# An antibody Fv against an Actinobacillus RelE/ParE family protein

A phenylalanine on a loop of the target sits between the antibody's two variable domains, touched by both. The target is a RelE/ParE family plasmid stabilization system protein from Actinobacillus, and the site also takes in neighboring helices and a basic patch.

Target sequence: MLPKTIIYTPQAQRNLIEIAHNIVDFAGLESAIKVIGYIRKSVNLLAEFPEMGVQGIVKGTREIYPRRYRVVYKETEQNIIIITIMHGKRLYPR

Starting Fv: VH: EVQLVQSGAEVKKPGSSVKVSCKASGGIISDDIYSWVRQAPGQGLEWMGGIDPILDDTNYAQKFQGRVTITADESTSTAYMELSSLRSEDTAVYYCARYDLGLGYIASWGQGTLVTVSS VL: NFMLTQPHSVSESPGKTVTISCTRSSGSIGSSYVYWYQQRPGSAPTTVIYRYTQRPSGVPDRFSGSIDSSSNSASLTISGLKTEDEADYYCQSADVTRGLIVFGGGTKLTVL

Modelled complex:
């Protein structure tokens, strides 16, 4: 089975930037890079294992929790769409 | 809310060490970044260092490099700061502070621990 | 490393407005966010402004923050001063490359 293509929405891209900014101010640039890298590495696994996430709170979505961050995604026939990313203790859905 | 409860006041002799604990209740220690900040009597806030428990990454102020060790224990939800080779100028109130990665600011401070270093 | 310089003290009357400055000695004030803390006597600090301008839940909207790149500074402004605002105020920023936190020296606010 061919791996699916990972697509980050504009919102998910902005979410990653915000996460990096929050970490960098209190743990430094190196820590921010490590956390973002871990999130992206975990997301990349969804290309081969699209059902590894739990059923999402929003119908039709699934979620994974790399380093305590909630990654909300949905699977299509060819793609994995990363919808939003936030710290797992933030309110969701809003 | 996450509450931070620190260990009690200590009186120490010069040359000894102190280890202050900071228990996080109502939360998971590895969710956030924990910093230690001290305040000498009548003085301002001085950052000592911090830890990201997930990465086990620590940063220390240069002034304390080599004397301070910050750790966290997920099983007890407790952060620790140990300061060695104590001197009289280390007399201060020591605070732990929790930077809430979900909110983006320090949302919890411990009540402070007075460490008195006297001969 | 850089330093954050604050006035040692400021005073103003109830109902008036006060502004506390926080000037960065080297590098741009815009290179890392500025945070503001209030500390009443005998108490731990609390956050009153984060990320230059934002208020935590529960902080009154008479507290506001700003930056000015021409003076390389951030400011805390408290309008409609109340006697309960009498406290020490600290700005804080970071050397993000080294992962170091820097506090300003603190400002004692007296409300007369």
């Amino acid at each position: 089975m061919l791996p699916k293509t990972i697509i980050y929405t504009p919102q998910a891209q902005r979410n990653l930037i915000e996460i990096a900014h929050n970490i960098v101010d209190f743990a430094g640039l190196e820590s921010a890079i490590k956390v973002i890298g871990y999130i992206r590495k975990s997301v990349n696994l969804l290309a081969e294992f699209p059902e590894m996430g739990v059923q999402g709170i929003v119908k039709g979505t699934r979620e994974i929790y790399p380093r305590r961050y909630r990654v909300v995604y949905k699977e299509t026939e060819q793609n994995i769409i990363i919808i939003t990313i936030m710290h797992g203790k933030r309110l969701y859905p809003r | 809310e996450v509450q931070l409860v620190q260990s009690g006041a200590e009186v120490k002799k010069p040359g000894s060490s102190v280890k202050v604990s900071c228990k996080a209740s109502g939360g998971i220690i590895s969710d956030d970044i924990y910093s230690w900040v001290r305040q000498a009597p009548g003085q301002g806030l001085e950052w000592m260092g911090g830890i990201d428990p997930i990465l086990d990454d620590t940063n220390y102020a240069q002034k304390f490099q080599g004397r301070v060790t910050i750790t966290a224990d997920e099983s007890t939800s407790t952060a620790y700061m140990e300061l060695s080779s104590l001197r009289s100028e280390d007399t201060a109130v020591y605070y732990c502070a929790r930077y809430d990665l979900g909110l983006g600011y320090i949302a919890s401070w411990g009540q402070g621990t007075l460490v008195t270093v006297s001969s | 490393n850089f330093m954050l310089t604050q006035p040692h003290s400021v005073s103003e009357s109830p109902g008036k407005t006060v502004t506390i400055s926080c000037t960065r000695s080297s590098g741009s004030i815009g290179s890392s966010y500025v945070y503001w803390y209030q500390q009443r006597p005998g108490s731990a600090p609390t956050t009153v402004i984060y990320r230059y301008t934002q208020r935590p839940s529960g902080v009154p909207d008479r507290f506001s923050g700003s930056i000015d790149s021409s003076s390389n500074s951030a400011s805390l402004t408290i309008s409609g001063l109340k006697t309960e605002d009498e406290a020490d105020y600290y700005c804080q920023s970071a050397d993000v490359t080294r992962g170091l936190i820097v506090f300003g020296g603190g400002t004692k606010l007296t409300v007369l």

All structures here are predicted, and every change in binding is computed from them rather than measured. Numbering runs sequentially along each chain, without an antibody numbering scheme. Each mutant is compared with the reference, meaning the best design so far, and its substitutions carry forward only if it becomes the new reference.

## CDR-H1 and the basic patch

The first mutant is heavy-chain S30->R + D31->G. The serine hydrogen-bonds to target R68, while the aspartate forms a salt bridge with R68 and meets target H87 through packing and a backbone hydrogen bond. Predicted binding is much weaker. The new arginine rests against R68, and the glycine only grazes H87. Losing an acid and adding a positive charge probably both suit this basic patch poorly.

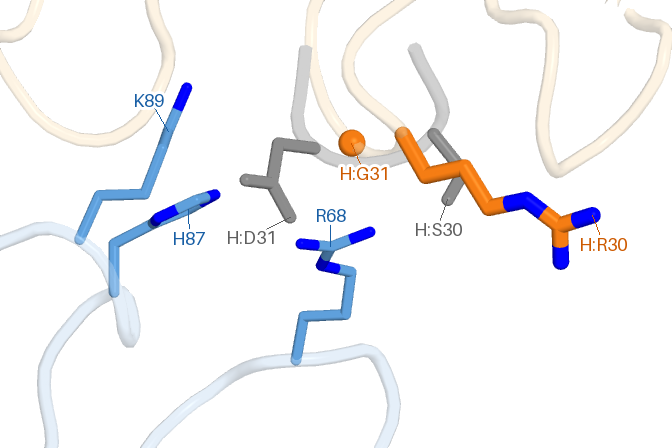
Heavy-chain S30->R + D31->G beside target R68, H87 and K89, with old side chains in gray, new ones in orange and target residues in blue. Throughout, dashed lines are the polar contacts of just the one model drawn; the text counts only contacts that most of the models share.

## The base of CDR-H3 and surrounding loops

In heavy-chain L55->D + Y99->K, the original leucine lies against target S31 and K34. The tyrosine contacts target N22 and F26 and hydrogen-bonds to the N22 backbone. The mutant ranks lower. The aspartate pairs with K34 but gives up the leucine's packing, and the lysine keeps the hydrogen bond and F26 contact without packing against N22. Lost nonpolar contact may outweigh the new salt bridge, though either substitution could be responsible.

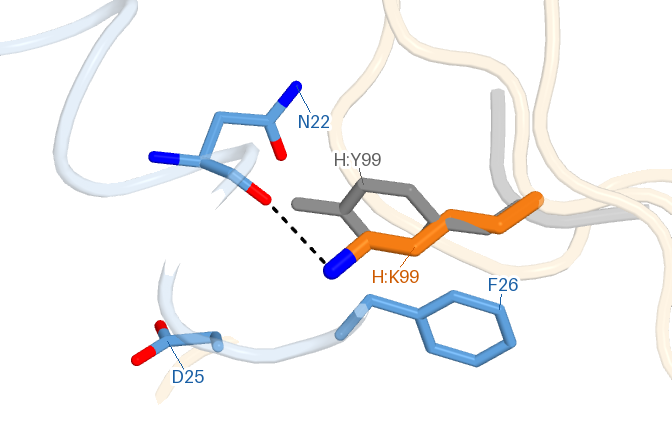
Heavy-chain Y99->K with target N22, D25 and F26.

Heavy-chain Y99->R + light-chain G99->P replaces the same tyrosine, along with a CDR-L3 glycine that brushes target A27 and G28. The pair is predicted to be severely damaging. No reliable binding arrangement emerges, so there are no new contacts to read. Arginine may fit badly beside F26, or proline may distort its loop.

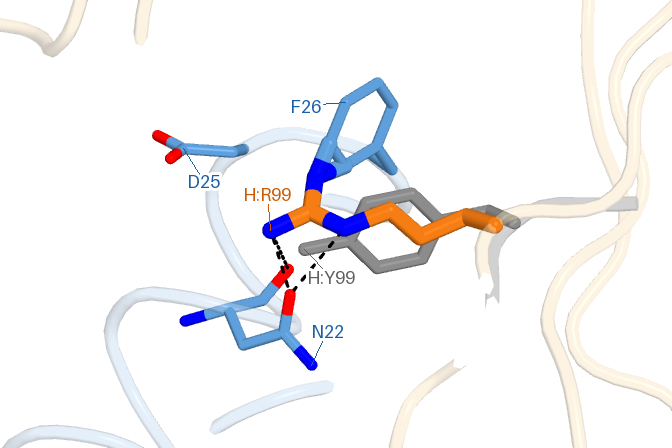
Heavy-chain Y99->R near target N22, D25 and F26.

Heavy-chain S30->D + Y99->R changes the tyrosine beside target F26 together with the serine that bonds to target R68. It ranks far below the reference, and the Fv again cannot be placed with confidence. An acid near R68 is chemically reasonable, so suspicion falls more on the arginine.

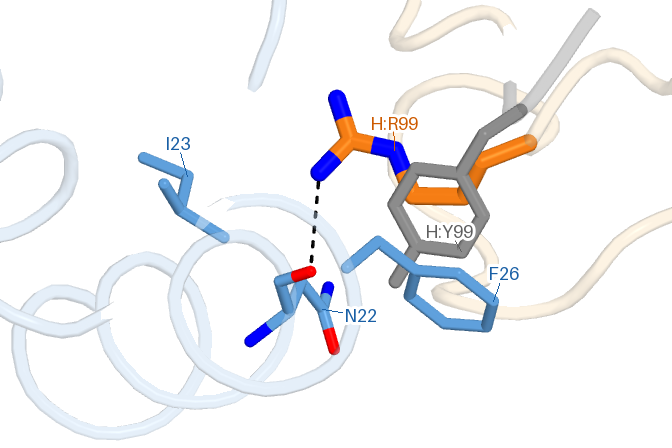
Heavy-chain Y99->R with target N22, I23 and F26.

Heavy-chain Y99->R + light-chain I101->L alters residues that both touch target F26. Predicted binding is far weaker, and the complex is unresolved. The arginine is never tested alone, but its recurrence with different partners makes it the likely cause. Its broad, charged tip may be harder to accommodate here than lysine, which leaves a recognizable interface. The starting design remains the reference.

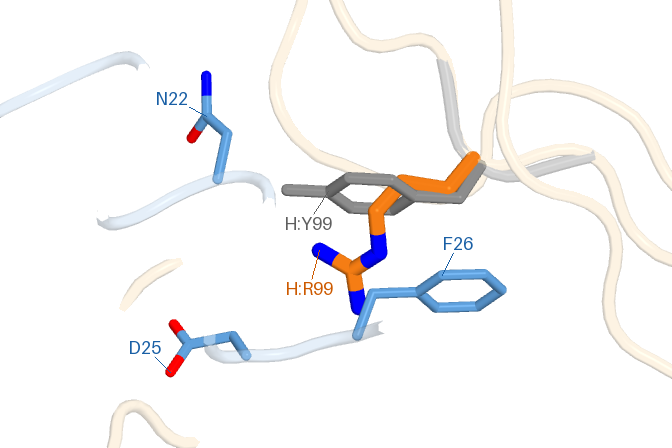
Heavy-chain Y99->R alongside target N22, D25 and F26.

## CDR-H3 between target F26 and the basic patch

Heavy-chain I28->F + G102->S changes marginal contacts: the isoleucine just reaches target R68, and the glycine skims target H87, K89 and R90. This mutant ranks higher and becomes the reference. Both new side chains pack against those same neighbors. Heavy-chain L101 shifts from H87 to target N22, gaining a backbone hydrogen bond, while light-chain A94 loses target D25. Filling gaps along the basic patch plausibly helps, though the credit cannot be divided.

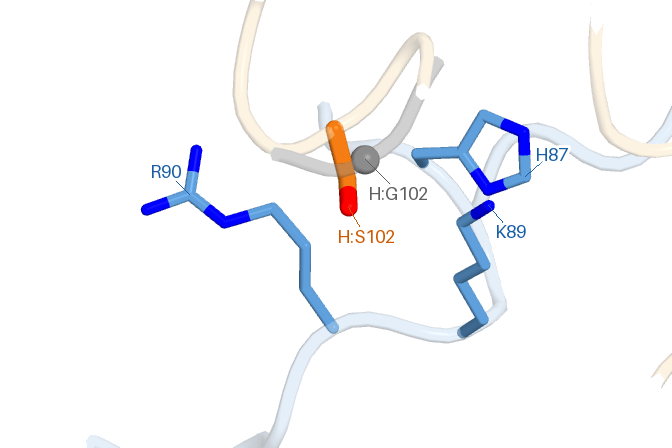
Heavy-chain G102->S with target H87, K89 and R90.

Next is heavy-chain L101->H + I106->R. The leucine now contacts target N22 and I23, with its backbone bond to N22, and the isoleucine lies against target F26. The pair is expected to reduce affinity sharply. There is no dependable model of the complex, but polar or charged groups would plausibly be costly next to the hydrophobic I23 and F26.

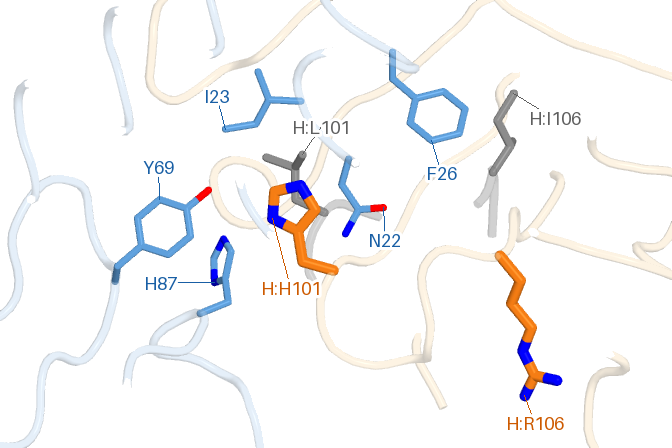
Heavy-chain L101->H + I106->R among target N22, I23, F26, Y69 and H87.

Heavy-chain Y99->V, on its own, removes the ring that touches target N22 and F26 and the hydrogen bond to the N22 backbone. Predicted binding is stronger, and the valine joins the reference. It keeps only the F26 contact, while light-chain A94 regains target D25 and light-chain Q92 leaves F26. The hydrogen bond is evidently dispensable, and a compact nonpolar side chain may let the target loop settle better between the chains.

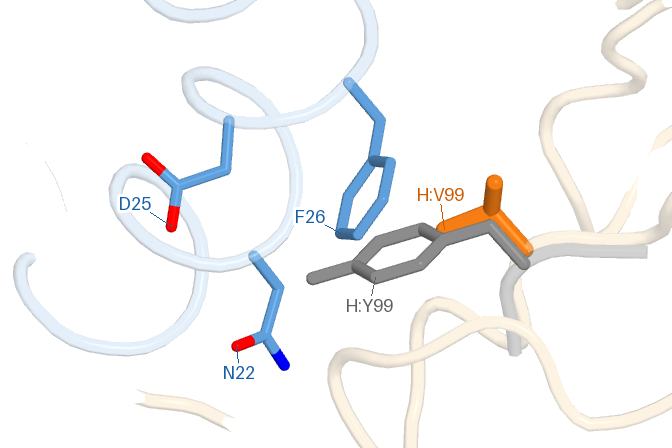
Heavy-chain Y99->V beside target N22, D25 and F26.

## CDR-H1 against target F26 and A27

Heavy-chain I33->F enlarges a side chain that rests on target F26 and A27. The result is inferior by the score. The ring touches target I23 and A27 but leaves F26, and its neighbors rearrange. Heavy-chain S30 and D52 gain polar contacts with target R67, and heavy-chain D31 reaches target K89. However, heavy-chain I54 loses its backbone bond to R67, and heavy-chain L55 and L101 part from target S31 and I23, respectively. The ring seems too bulky to preserve the existing fit.

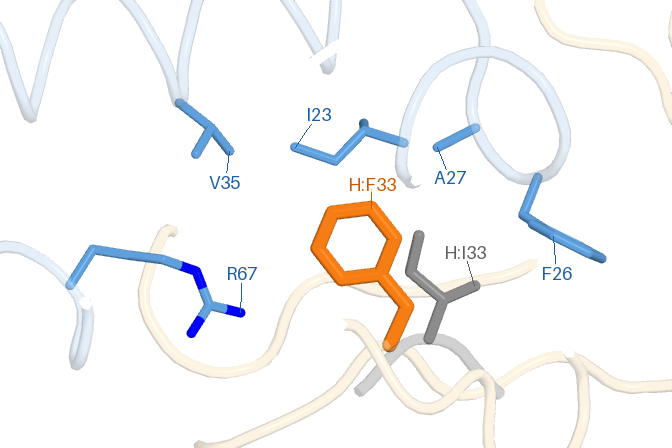
Heavy-chain I33->F with target I23, F26, A27, V35 and R67.

Heavy-chain I33->F + light-chain Q54->N repeats that substitution and shortens a glutamine with no stable target contact. It also ranks below the reference. The asparagine makes no lasting contact either, and the same rearrangement appears, pointing to the phenylalanine as the cause.

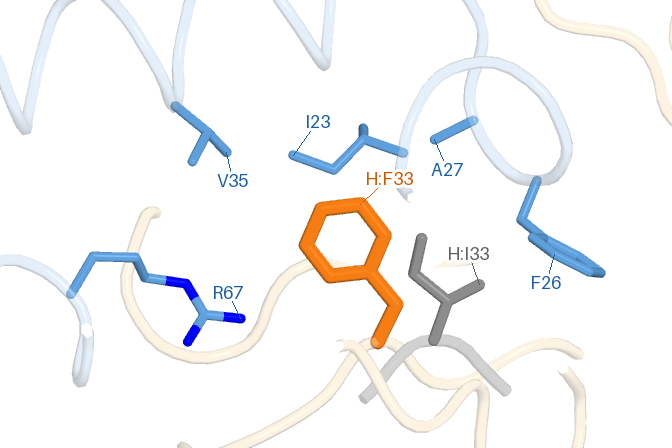
Heavy-chain I33->F in the double mutant, near target I23, F26, A27, V35 and R67.

Heavy-chain I33->W + light-chain R51->S replaces the same isoleucine and an arginine that forms a salt bridge with target E18 and a hydrogen bond with target N22. Predicted binding is weaker. Tryptophan retains target F26 and A27 and bonds to the F26 backbone, but the serine holds neither of the arginine's partners, and heavy-chain L55 loses target S31 and K34. Crowding, the lost polar contacts or both could account for the decline.

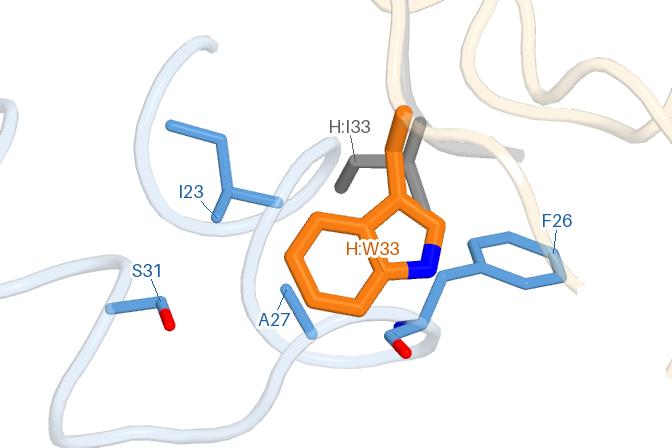
Heavy-chain I33->W with target I23, F26, A27 and S31.

## CDR-H2 and the light chain around the target's loop and helix

In heavy-chain D52->F + light-chain I101->V, the aspartate has no persistent target partner, and the isoleucine touches target F26. The combination is expected to enhance affinity and becomes the reference. The new phenylalanine nestles against target I23, A27, S31 and V35, whereas the valine only grazes target D25 and F26. Heavy-chain D31 also gains packing with target R68 and K89. Covering a largely nonpolar surface with the ring is the likeliest benefit, although neither substitution is isolated.

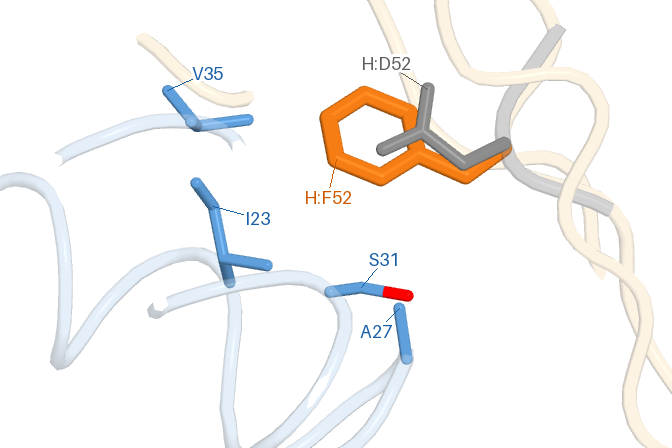
Heavy-chain D52->F with target I23, A27, S31 and V35.

Light-chain Y35->K replaces a tyrosine that hydrogen-bonds to target D25 and lies against D25 and F26. The change is predicted to be tolerated, with no clear gain, and is not kept. Lysine preserves the packing and forms a salt bridge with D25. Nearby changes may cancel out: heavy-chain L101 and light-chain V101 gain packing, but heavy-chain F52 loses target A27 and light-chain R51 loses its bond to target N22.

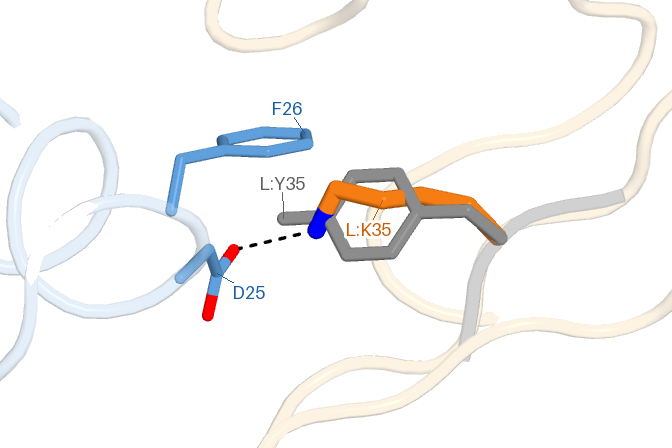
Light-chain Y35->K beside target D25 and F26.

Heavy-chain I54->V + L55->W reshapes the tip of CDR-H2. The isoleucine contacts target R67 and R68, with a backbone bond to R67, and the leucine spans target S31, K34, V35 and Y38. The mutant ranks lower. Valine keeps R67 but loses R68, and tryptophan trades S31 for R67. Heavy-chain S30 gains a bond to R68, while heavy-chain F52 slips off target A27. The original aliphatic pair probably matches this surface more closely.

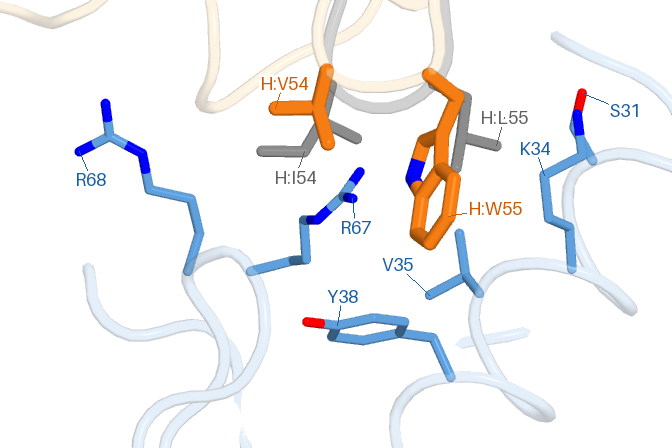
Heavy-chain I54->V + L55->W with target S31, K34, V35, Y38, R67 and R68.

## The flanks of the site

In heavy-chain L101->V + light-chain G99->Y, the leucine touches target I23 and makes a backbone bond to target N22, while the glycine skims target A27 and G28. Predicted binding is essentially unchanged, so the reference stands. Valine keeps the bond and packs against target H87 instead. Tyrosine reaches target G28, L29 and E30, bonding to the E30 backbone. Those gains may be offset as heavy-chain F52 loses target S31 and heavy-chain S102 loses target H87 and K89.

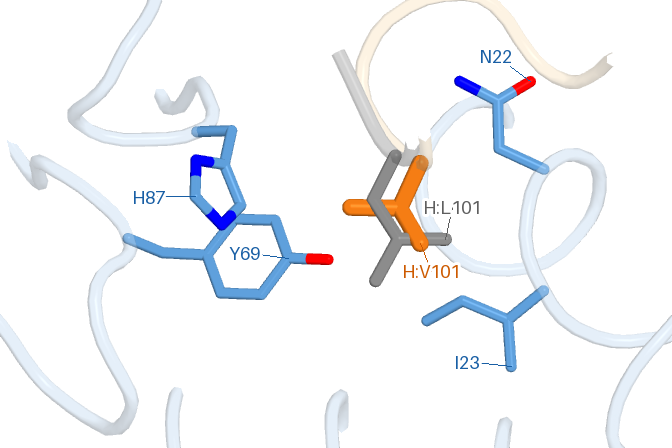
Heavy-chain L101->V among target N22, I23, Y69 and H87.

Heavy-chain F28->S + S30->E replaces a ring resting on target R68 and a serine that now scarcely reaches it. The mutant ranks about level with the reference and is not carried forward. Both new residues only brush R68, and no salt bridge forms. This suggests that the ring contributes little, unless the added negative charge compensates for its loss.

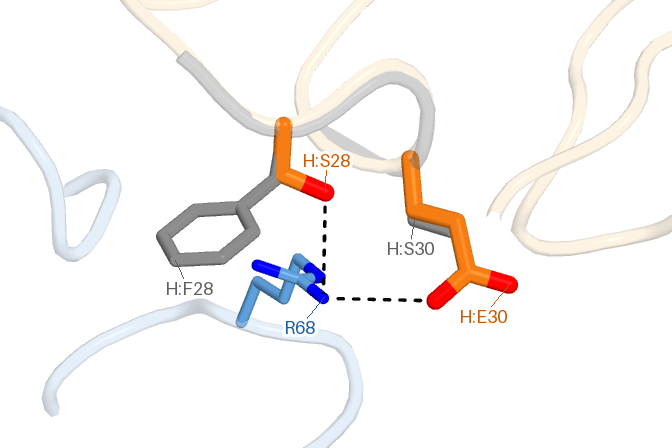
Heavy-chain F28->S + S30->E beside target R68.

Light-chain V96->T changes a residue that contacts target V24 and shares a backbone-to-backbone hydrogen bond with target L29. It is equivalent by the score, and the valine stays. Threonine retains both interactions, although heavy-chain S102 loses target H87. Its similar shape probably suffices, since the bond needs no particular side chain.

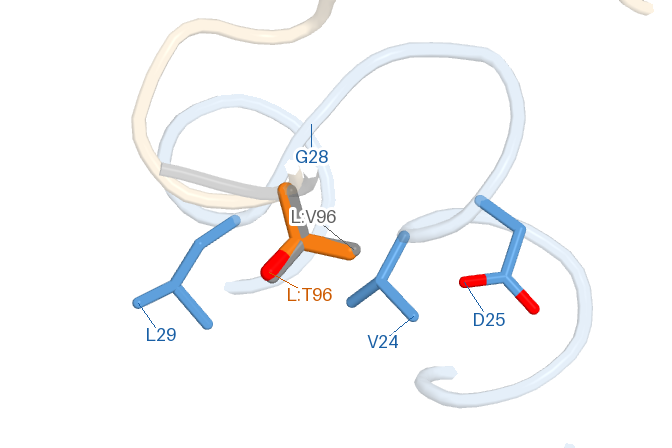
Light-chain V96->T with target V24, D25, G28 and L29.

Heavy-chain D32->S + Y105->F replaces an aspartate paired with target K89 and a tyrosine at the fringe of target F26. The pair is predicted to be damaging. The new phenylalanine remains peripheral, and the serine has no stable contact. Heavy-chain D100 and S102 also let go of K89, and heavy-chain L101 loses target I23. The aspartate may therefore hold K89 in place for its other partners.

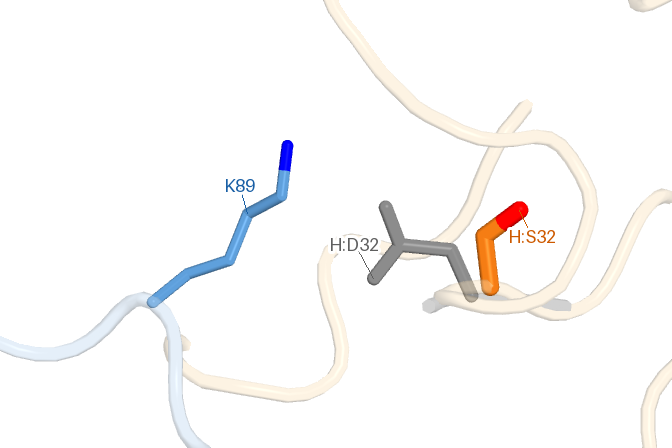
Heavy-chain D32->S beside target K89.

## The whole interface

The best design carries heavy-chain I28->F + D52->F + Y99->V + G102->S and light-chain I101->V. It ranks far above the starting Fv, and its interface is predicted with confidence.

Final Fv: VH: EVQLVQSGAEVKKPGSSVKVSCKASGGFISDDIYSWVRQAPGQGLEWMGGIFPILDDTNYAQKFQGRVTITADESTSTAYMELSSLRSEDTAVYYCARVDLSLGYIASWGQGTLVTVSS VL: NFMLTQPHSVSESPGKTVTISCTRSSGSIGSSYVYWYQQRPGSAPTTVIYRYTQRPSGVPDRFSGSIDSSSNSASLTISGLKTEDEADYYCQSADVTRGLVVFGGGTKLTVL

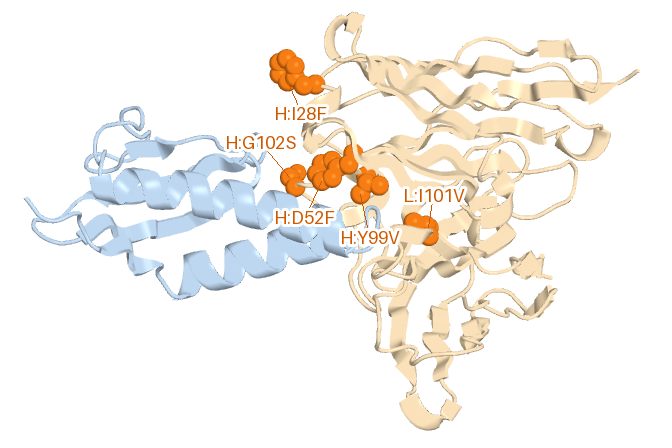
The final complex, with the target in pale blue, the binder in pale orange and side chains that differ from the start as orange spheres.

The predictions favor aliphatic side chains around target F26, supplied by heavy-chain I33, V99 and I106. Of the retained substitutions, only heavy-chain Y99->V is shown to help on its own. On the adjoining surface, they favor an aromatic ring at heavy-chain 52 over target I23 and V35, with heavy-chain I54 and L55 kept beside it.

At the basic patch they favor acids: heavy-chain D31 for target R68, and heavy-chain D32 and D100 for target K89, with the small heavy-chain S102 packed alongside. Target D25 accepts either tyrosine or lysine as a polar partner at light-chain 35. Light-chain 96 maintains its backbone bond with valine or threonine, and heavy-chain 28 appears permissive.

The substitutions to avoid are large aromatics at heavy-chain 33, removal of the CDR-H1 acids, and arginine beside target F26, especially at heavy-chain 99. The last two warnings rest on combined substitutions. Throughout the site, a new contact has to be weighed against the neighboring contacts it displaces.